The starting design is a 71-residue minibinder, two helices joined by a loop, directed at a riboflavin kinase from TACK group archaea. Structures and binding outcomes here are computed predictions; none comes from an assay.

Target sequence: MRKIAERGYISRKVTPKGEEVKITEKGLSIILKYYEELGRVLKTVSPETIVIRGIVTTGLGEGRYYLMLNGYIKQFREKLGFKPYPGTLNLKLKNLEDVVKKARLLKTPGIIIEGFSNGIRTYGRVKAFKARINDLTDDVAVVLPERTSHGFDILEIIAPFNIRERLGLKDGDEVTVTVYLQ

Starting design: RRILRRLQRLLARIEETIEEMEEAMAEVAENGGSEESFVADPGFPSFLTVYELMLVLRDQVRREIRRARRR

In silico complex, binder last:
């Protein structure tokens, strides 16, 4: 514990219920650096895409609301080329390989949808990546909202249409998302 | 070979990090903690998730070392 905490890879907090331990951004960066080093040793070119598999799940519903905000819609149109259908497709990442791929998105620059304020509330930044889902040729996007309420094992997808209806998806169905890292 | 040596050095670093993480988990357990002691902010991985990712990475590097030895 001492060495990993001294390096800043974890943080510790004592609460009435006991000790809480979190991994830090610096700690997460170490595992990603090892993956990058493996790629360099194998002379693997950084791929222009990654493929993530996930299981359709019902989300918390909050994505619907923020996708309707004018401060985001204008930027989605300008930067992604579409106005999102008001709702996200939420995918549960069951395989650790797919969780690693999502971790790479956190450290990849992506397309930045800036946060904004309406004078009373502030709304967080959203990182986005252009993507394809299954065999569809239509534009979709993966989004990583700065202020998400979902766990790390949930991947959120937006599109200019209802993805569930277009693909006939139900909870439990597996989908494949091809993410463009640019 | 240079590839083999680089993979072996990478593996050594990965295994050292895994050992340090396991020592941290052992200390938490020793102090009366459990899996619930490892928390995460929404949208960010927990310590335990990163530990599992390290094990997957270690196994991948081990496989690459075996491949490099066969060449």
């Amino acid at each position: 514990m001492r060495k990993i905490a001294e390096r800043g890879y974890i943080s510790r907090k004592v609460t009435p219920k006991g000790e809480e331990v979190k991994i830090t951004e610096k700690g997460l960066s170490i595992i990603l650096k090892y993956y990058e080093e493996l790629g360099r040793v194998l002379k693997t070119v950084s791929p222009e895409t990654i493929v993530i598999r996930g299981i359709v799940t019902t989300g918390l519903g909050e994505g619907r609301y923020y996708l309707m905000l004018n401060g985001y819609i204008k930027q989605f149109r300008e930067k992604l080329g579409f106005k999102p259908y008001p709702g996200t497709l939420n995918l549960k990442l069951k395989n650790l390989e797919d969780v690693v791929k999502k971790a790479r998105l956190l450290k990849t620059p992506g397309i930045i949808i800036e946060g904004f304020s309406n004078g009373i509330r502030t709304y967080g930044r959203v990182k986005a990546f252009k993507a394809r889902i299954n065999d569809l040729t239509d534009d979709v996007a993966v989004v990583l909202p700065e202020r998400t309420s979902h766990g790390f094992d949930i991947l959120e997808i937006i599109a200019p249409f209802n993805i569930r209806e277009r693909l006939g998806l139900k909870d439990g169905d597996e989908v494949t998302v091809t993410v463009y890292l640019q | 070979r240079r590839i083999l040596r680089r993979l072996q050095r990478l593996l050594a670093r990965i295994e050292e990090t895994i050992e340090e993480m396991e020592e941290a988990m052992a200390e938490v357990a020793e102090n009366g903690g459990s899996e619930e002691s490892f928390v995460a902010d929404p949208g960010f991985p927990s310590f335990l998730t990163v530990y599992e990712l390290m094990l997957v990475l270690r196994d991948q590097v081990r496989r690459e070392i075996r491949r490099a030895r066969r060449r």

Both binder helices lie against the target helix bearing Y34, L38 and V41, and the second also reaches target L96, V99 and V100. In the binder's loop, S37 and V39 form backbone hydrogen bonds with target strand residue V21, while F44 rests on target I23, T24, E25 and L28. Each round modifies the reference, the best design so far, initially this one.

## Round 1: L10I/S46Q/L57M

The predicted effect of L10I/S46Q/L57M on binding is strongly detrimental. In the reference, binder L10 and L57 both meet target Y34, one from each helix, while loop residue S46 only grazes target I23. Reshaping both leucines may disturb that packing, but the variant cannot be placed reliably, so the cause is uncertain.

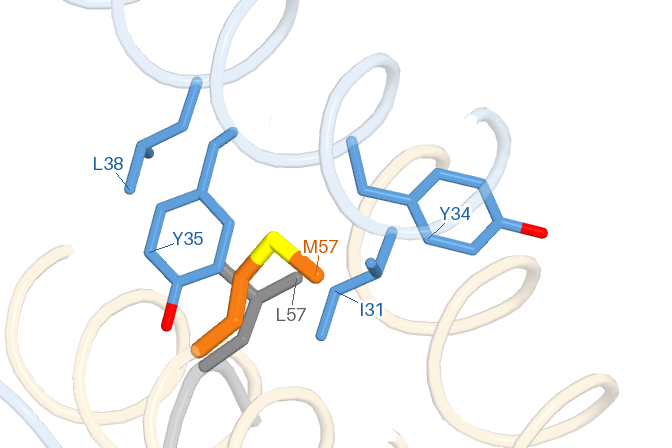
L57M, overlaid on the earlier pose near target I31, Y34, Y35 and L38, with the old side chain gray, the new one orange and target residues blue. Only one of the repeated predictions is pictured each time, with dashes for its possible hydrogen bonds; only those that persist from model to model count as bonds in the text.

## Round 2: R6E/G43Y/F44L

With R6E/G43Y/F44L introduced, predicted affinity falls. Binder E6 gains a salt bridge to target R40, but the loop loses contacts. Y43 touches target T148 in place of glycine's backbone hydrogen bond to target H150, the smaller L44 no longer reaches target L28, and binder D41 loses its salt bridge to target K22. These losses plausibly outweigh the new charge pair.

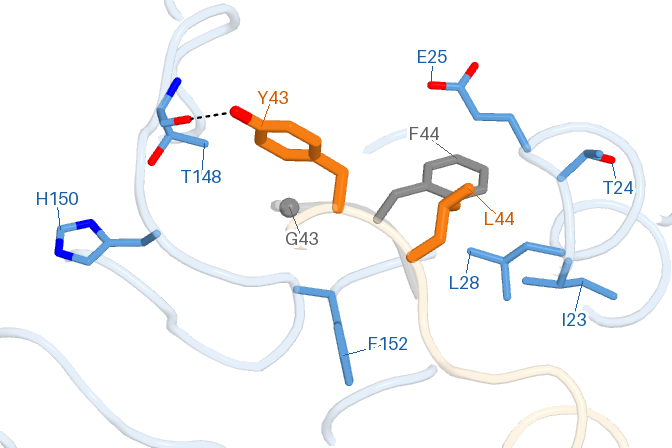
F44L and G43Y with target I23, L28, T148 and H150.

## Round 3: T17H/F44E/M54Y

For modelled binding, T17H/F44E/M54Y is about neutral. In the first helix, H17 trades threonine's hydrogen bond to target Y34 for packing against target Y9. In the second, Y54 keeps methionine's partners and adds a hydrogen bond to the backbone of target I31. E44 gives up the phenylalanine's packing, so helix gains may be offsetting a loop loss.

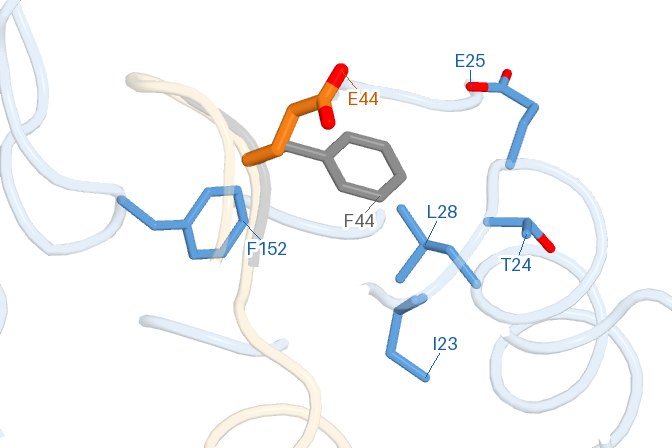
F44E with target I23, T24, E25, L28 and F152.

## Round 4: E27L/F44Y/V50L

The E27L/F44Y/V50L variant is predicted to reduce binding. Binder L27 still touches target M1, and L50 extends from target I23 to L28 and I31. However, Y44 leaves target I23, T24 and E25, lying against L28 and L106 instead, and binder G43 loses its backbone hydrogen bond. The added hydroxyl or the larger leucine may displace the loop.

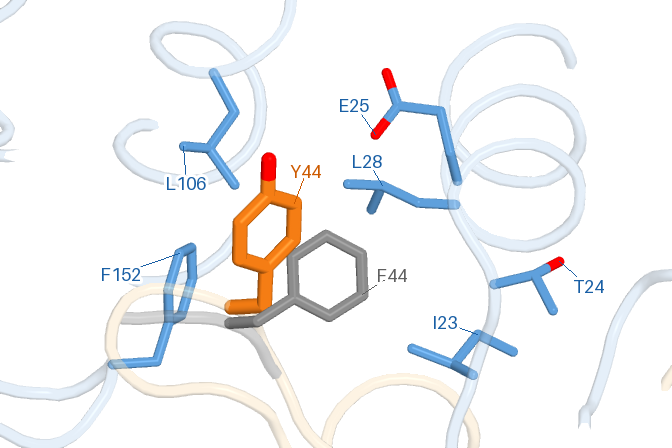
F44Y with target I23, E25, L28 and L106.

## Round 5: A24N/E27V/S46N

The computed effect of A24N/E27V/S46N on binding is unfavorable. Binder positions 24 and 27, late in the first helix, both leave target M1: N24 meets target I10 and V27 meets target R2. N46 remains peripheral, while binder F44 loses target I23. The contacts suggest a small shift but single out no substitution.

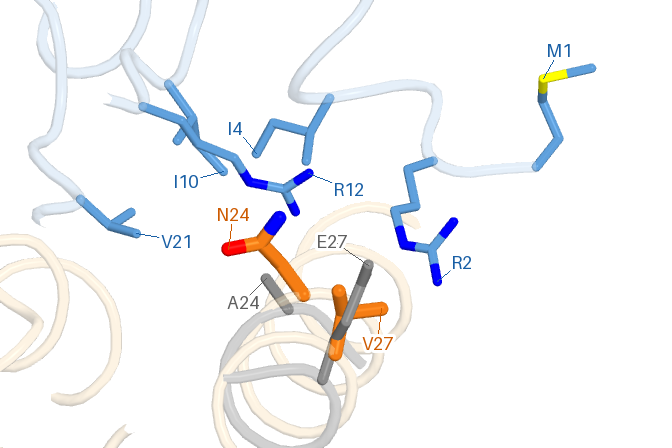
A24N and E27V with target M1, R2, I4 and I10.

## Round 6: E23Y/D41S/F44A

With E23Y/D41S/F44A in place, modelled affinity drops. Binder position 23 hardly touches the target before or after. Uncharged S41 cannot keep aspartate's salt bridge to target K22, and the methyl group of A44 cannot cover the surface that the phenyl ring did. A less firmly anchored loop is the likely explanation.

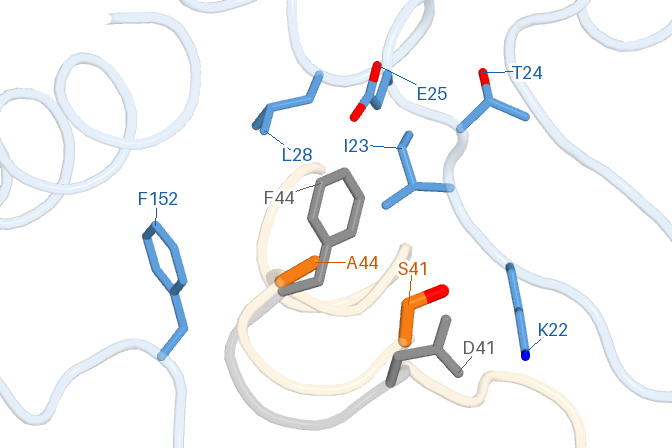
F44A and D41S with target K22, I23, E25 and L28.

## Round 7: I3R/M54A/V56H

For predicted binding, I3R/M54A/V56H is beneficial, and this variant becomes the reference. Binder position 3 stays at the edge of the interface. In the second helix, H56 keeps valine's contact with target L96 and adds Y35, while A54 relinquishes most of methionine's packing on target I31 and Y34. Removing bulk may let the helix settle, although round 3 accommodates tyrosine there, so crowding is a doubtful explanation.

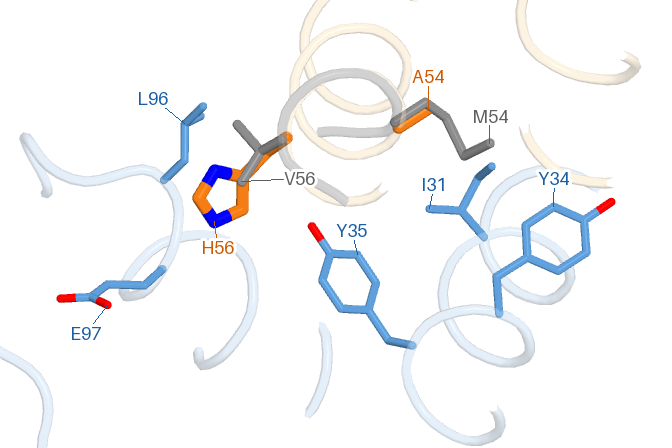
V56H and M54A with target I31, Y34, Y35 and L96.

## Round 8: I14V/T17H/E52Q

The I14V/T17H/E52Q variant improves computed binding and is carried forward. Binder V14 still touches target Y34, and H17 replaces the hydrogen bond to that tyrosine with packing on target Y9 and I31. Neutral Q52 rests against hydrophobic target L96, which glutamate only brushed, and binder H56 gains a hydrogen bond to target Y35. The result fits a helpful role for histidine in round 3, though neither round isolates it.

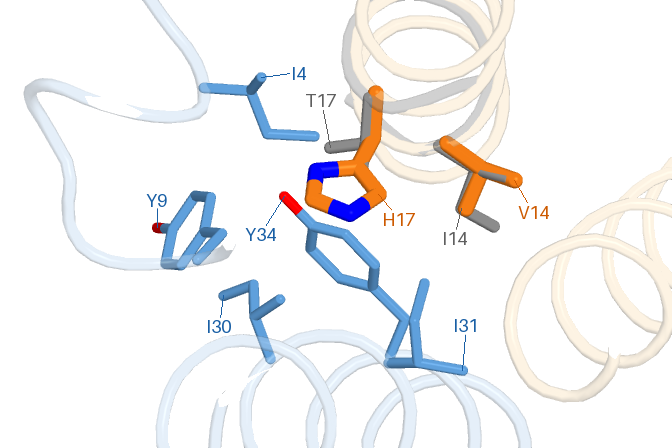
T17H and I14V with target Y9, I31 and Y34.

## Round 9: M21W/L57Q/E64L

The predicted effect of M21W/L57Q/E64L on binding is severely detrimental. Binder W21 spreads from target I4 onto I23 and I31, apparently displacing binder H17 from I31, while L64 keeps the contact with target L42. Q57 hydrogen-bonds to the backbone of target Y34 but loses L38. Burying a polar amide among hydrophobic side chains may be costly, as may the tryptophan's bulk.

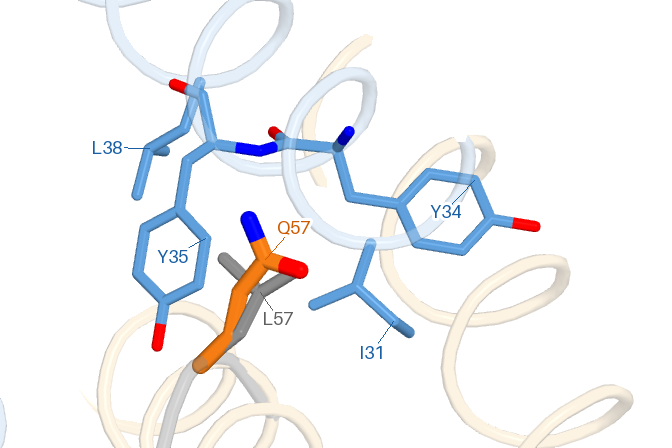
L57Q with target I31, Y34, Y35 and L38.

## Round 10: L10I/E20V/L57I/E64Q

With L10I/E20V/L57I/E64Q introduced, predicted affinity rises, giving a new reference. Binder I57 moves from target Y34 and L38 to I31 and keeps Y35; its branched hydrocarbon plausibly suits this nonpolar patch. Binder I10 releases target Y34, and Q64 stays on target L42. V20 keeps target I4 and gives up the salt bridge to target R7, which binder E16 takes over. Since L10I also appears in round 1, it is evidently tolerable in at least some settings.

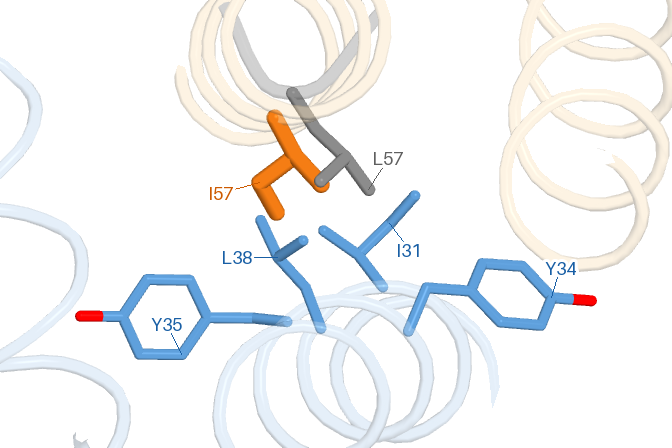
L57I with target I31, Y34, Y35 and L38.

## Round 11: P42Y/F44Q/V61I

For modelled binding, P42Y/F44Q/V61I is detrimental. Binder Y42 and I61 retain their predecessors' partners, target R147 and L38 respectively. Q44, however, abandons the broad patch from target I23 to L28 and only skims L106 and F152. That loss is the clearest suspect, though removing proline may also loosen the loop.

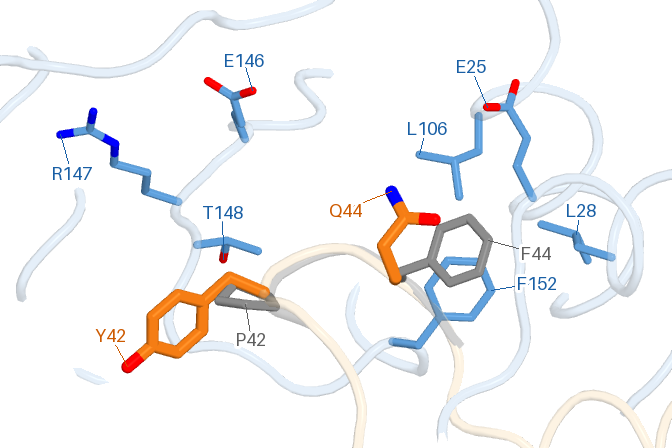
F44Q and P42Y with target E25, L28, L106 and R147.

## Round 12: V14E/S37N/F47W

The V14E/S37N/F47W variant sharply reduces predicted binding. Binder N37 preserves the backbone pairing and adds a hydrogen bond to the backbone of target E19. W47, early in the second helix, adds target V21 and K22 to phenylalanine's I10 and I23, but binder V50 loses target I31. E14 puts a charge against target Y34, and binder R13 loses its salt bridge to target E37. Either the large indole or the new charge could be responsible.

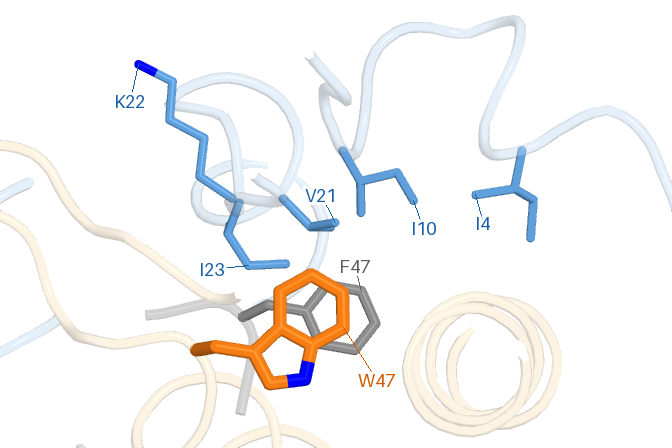
F47W with target I10, V21, K22 and I23.

## Round 13: R6I/I10L/V14L/L53Y

The computed effect of R6I/I10L/V14L/L53Y on binding is strongly unfavorable. Binder I6 and L14 keep target V41 and Y34 respectively, and L10 regains Y34. Y53 holds target L96 and V100 but loses V99. Tyrosine may fit this aliphatic patch poorly, but such modest contact changes do not explain so large a decline.

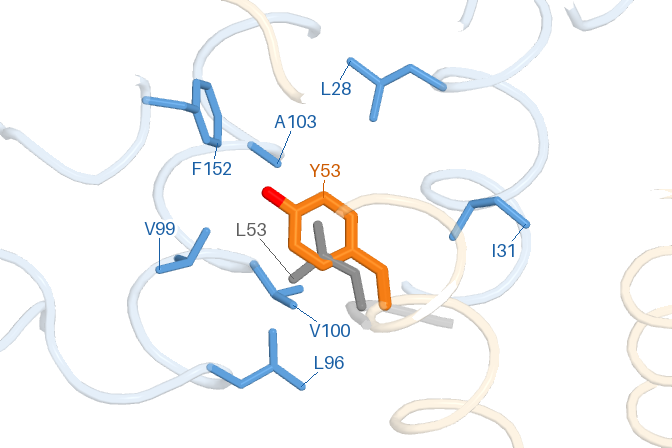
L53Y with target L96, V99 and V100.

## Round 14: H17W/V50L/L53Q

With H17W/V50L/L53Q introduced, predicted affinity falls steeply, and no trustworthy bound arrangement emerges. In the reference, binder H17 fits against target Y9, I30 and I31, and V50 against target I23 and I31. Enlarging both could crowd their shared partner, while Q53 brings a polar group to the site formed by target L96, V99 and V100.

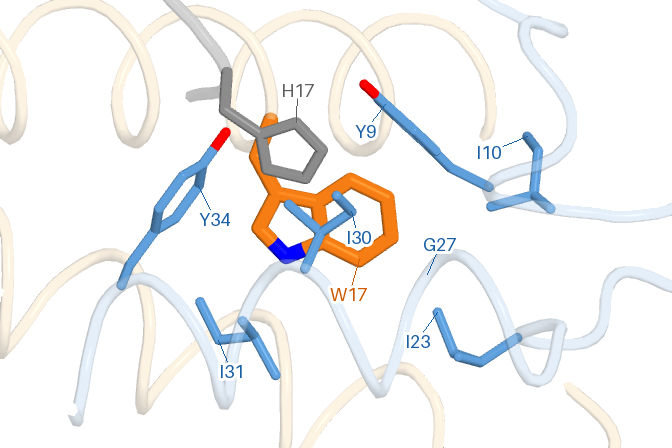
H17W with target Y9, I30, I31 and Y34.

## Round 15: V14M/P45S/F47Y/H56M

For predicted binding, V14M/P45S/F47Y/H56M is highly detrimental. The variant's placement is too uncertain to read contacts from. Chemically, it lengthens the side chain facing target Y34, removes the proline resting on target L28 and F152, and adds a hydroxyl near target I10 and I23. M56 also cannot reproduce histidine's hydrogen bond to target E97.

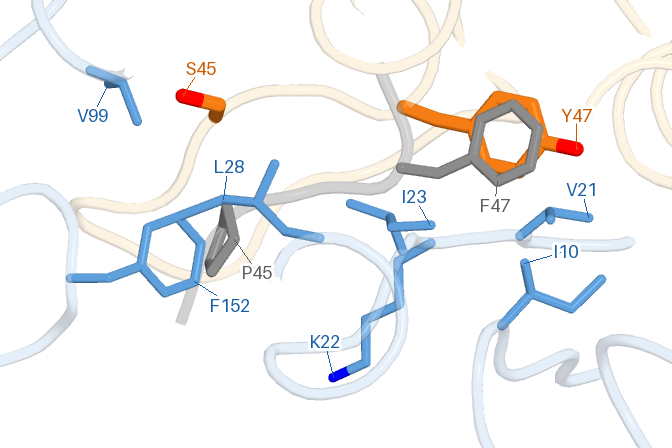
F47Y and P45S with target I10, I23, L28 and F152.

## What the predictions favor

The best design is the round 10 variant, which accumulates the substitutions of rounds 7, 8 and 10. It has a confidently modelled interface and is predicted to bind far better than the start.

Final design: RRRLRRLQRILARVEEHIEVMEEAMAEVAENGGSEESFVADPGFPSFLTVYQLALHIRDQVRRQIRRARRR

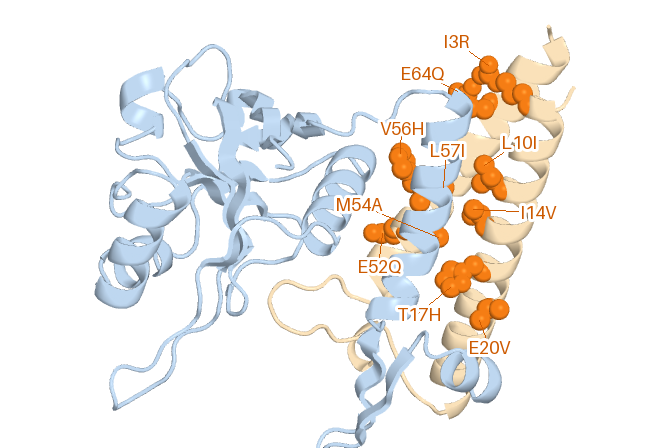
The final complex, with the target pale blue, the binder pale orange and side chains that differ from the start as orange spheres.

Because substitutions come in groups, preferences at single positions remain inferences. On the binder's helices, the predictions favor compact hydrophobic side chains: I10, V14, V50 and I57 around target I31, Y34, Y35 and L38, and L53 against target L96, V99 and V100. Histidine suits binder positions 17 and 56, offering a ring for packing and, at 56, a hydrogen bond to target E97.

In and beside the loop, they favor keeping the backbone pairing with target V21, binder D41 opposite target K22, and binder F44, P45 and F47 on the surface around target I10, I23 and L28. No variant replacing F44 improves predicted binding, although one holds level.

The changes to avoid are those seen only in variants predicted to be weaker: larger rings at binder positions 17 and 47, bulk at 21 and 50, glutamine at 53 or 57, tyrosine at 53, methionine at 57, and leucine, methionine or glutamate at 14. Close nonpolar fit appears to matter more than extra bulk or an added polar bond.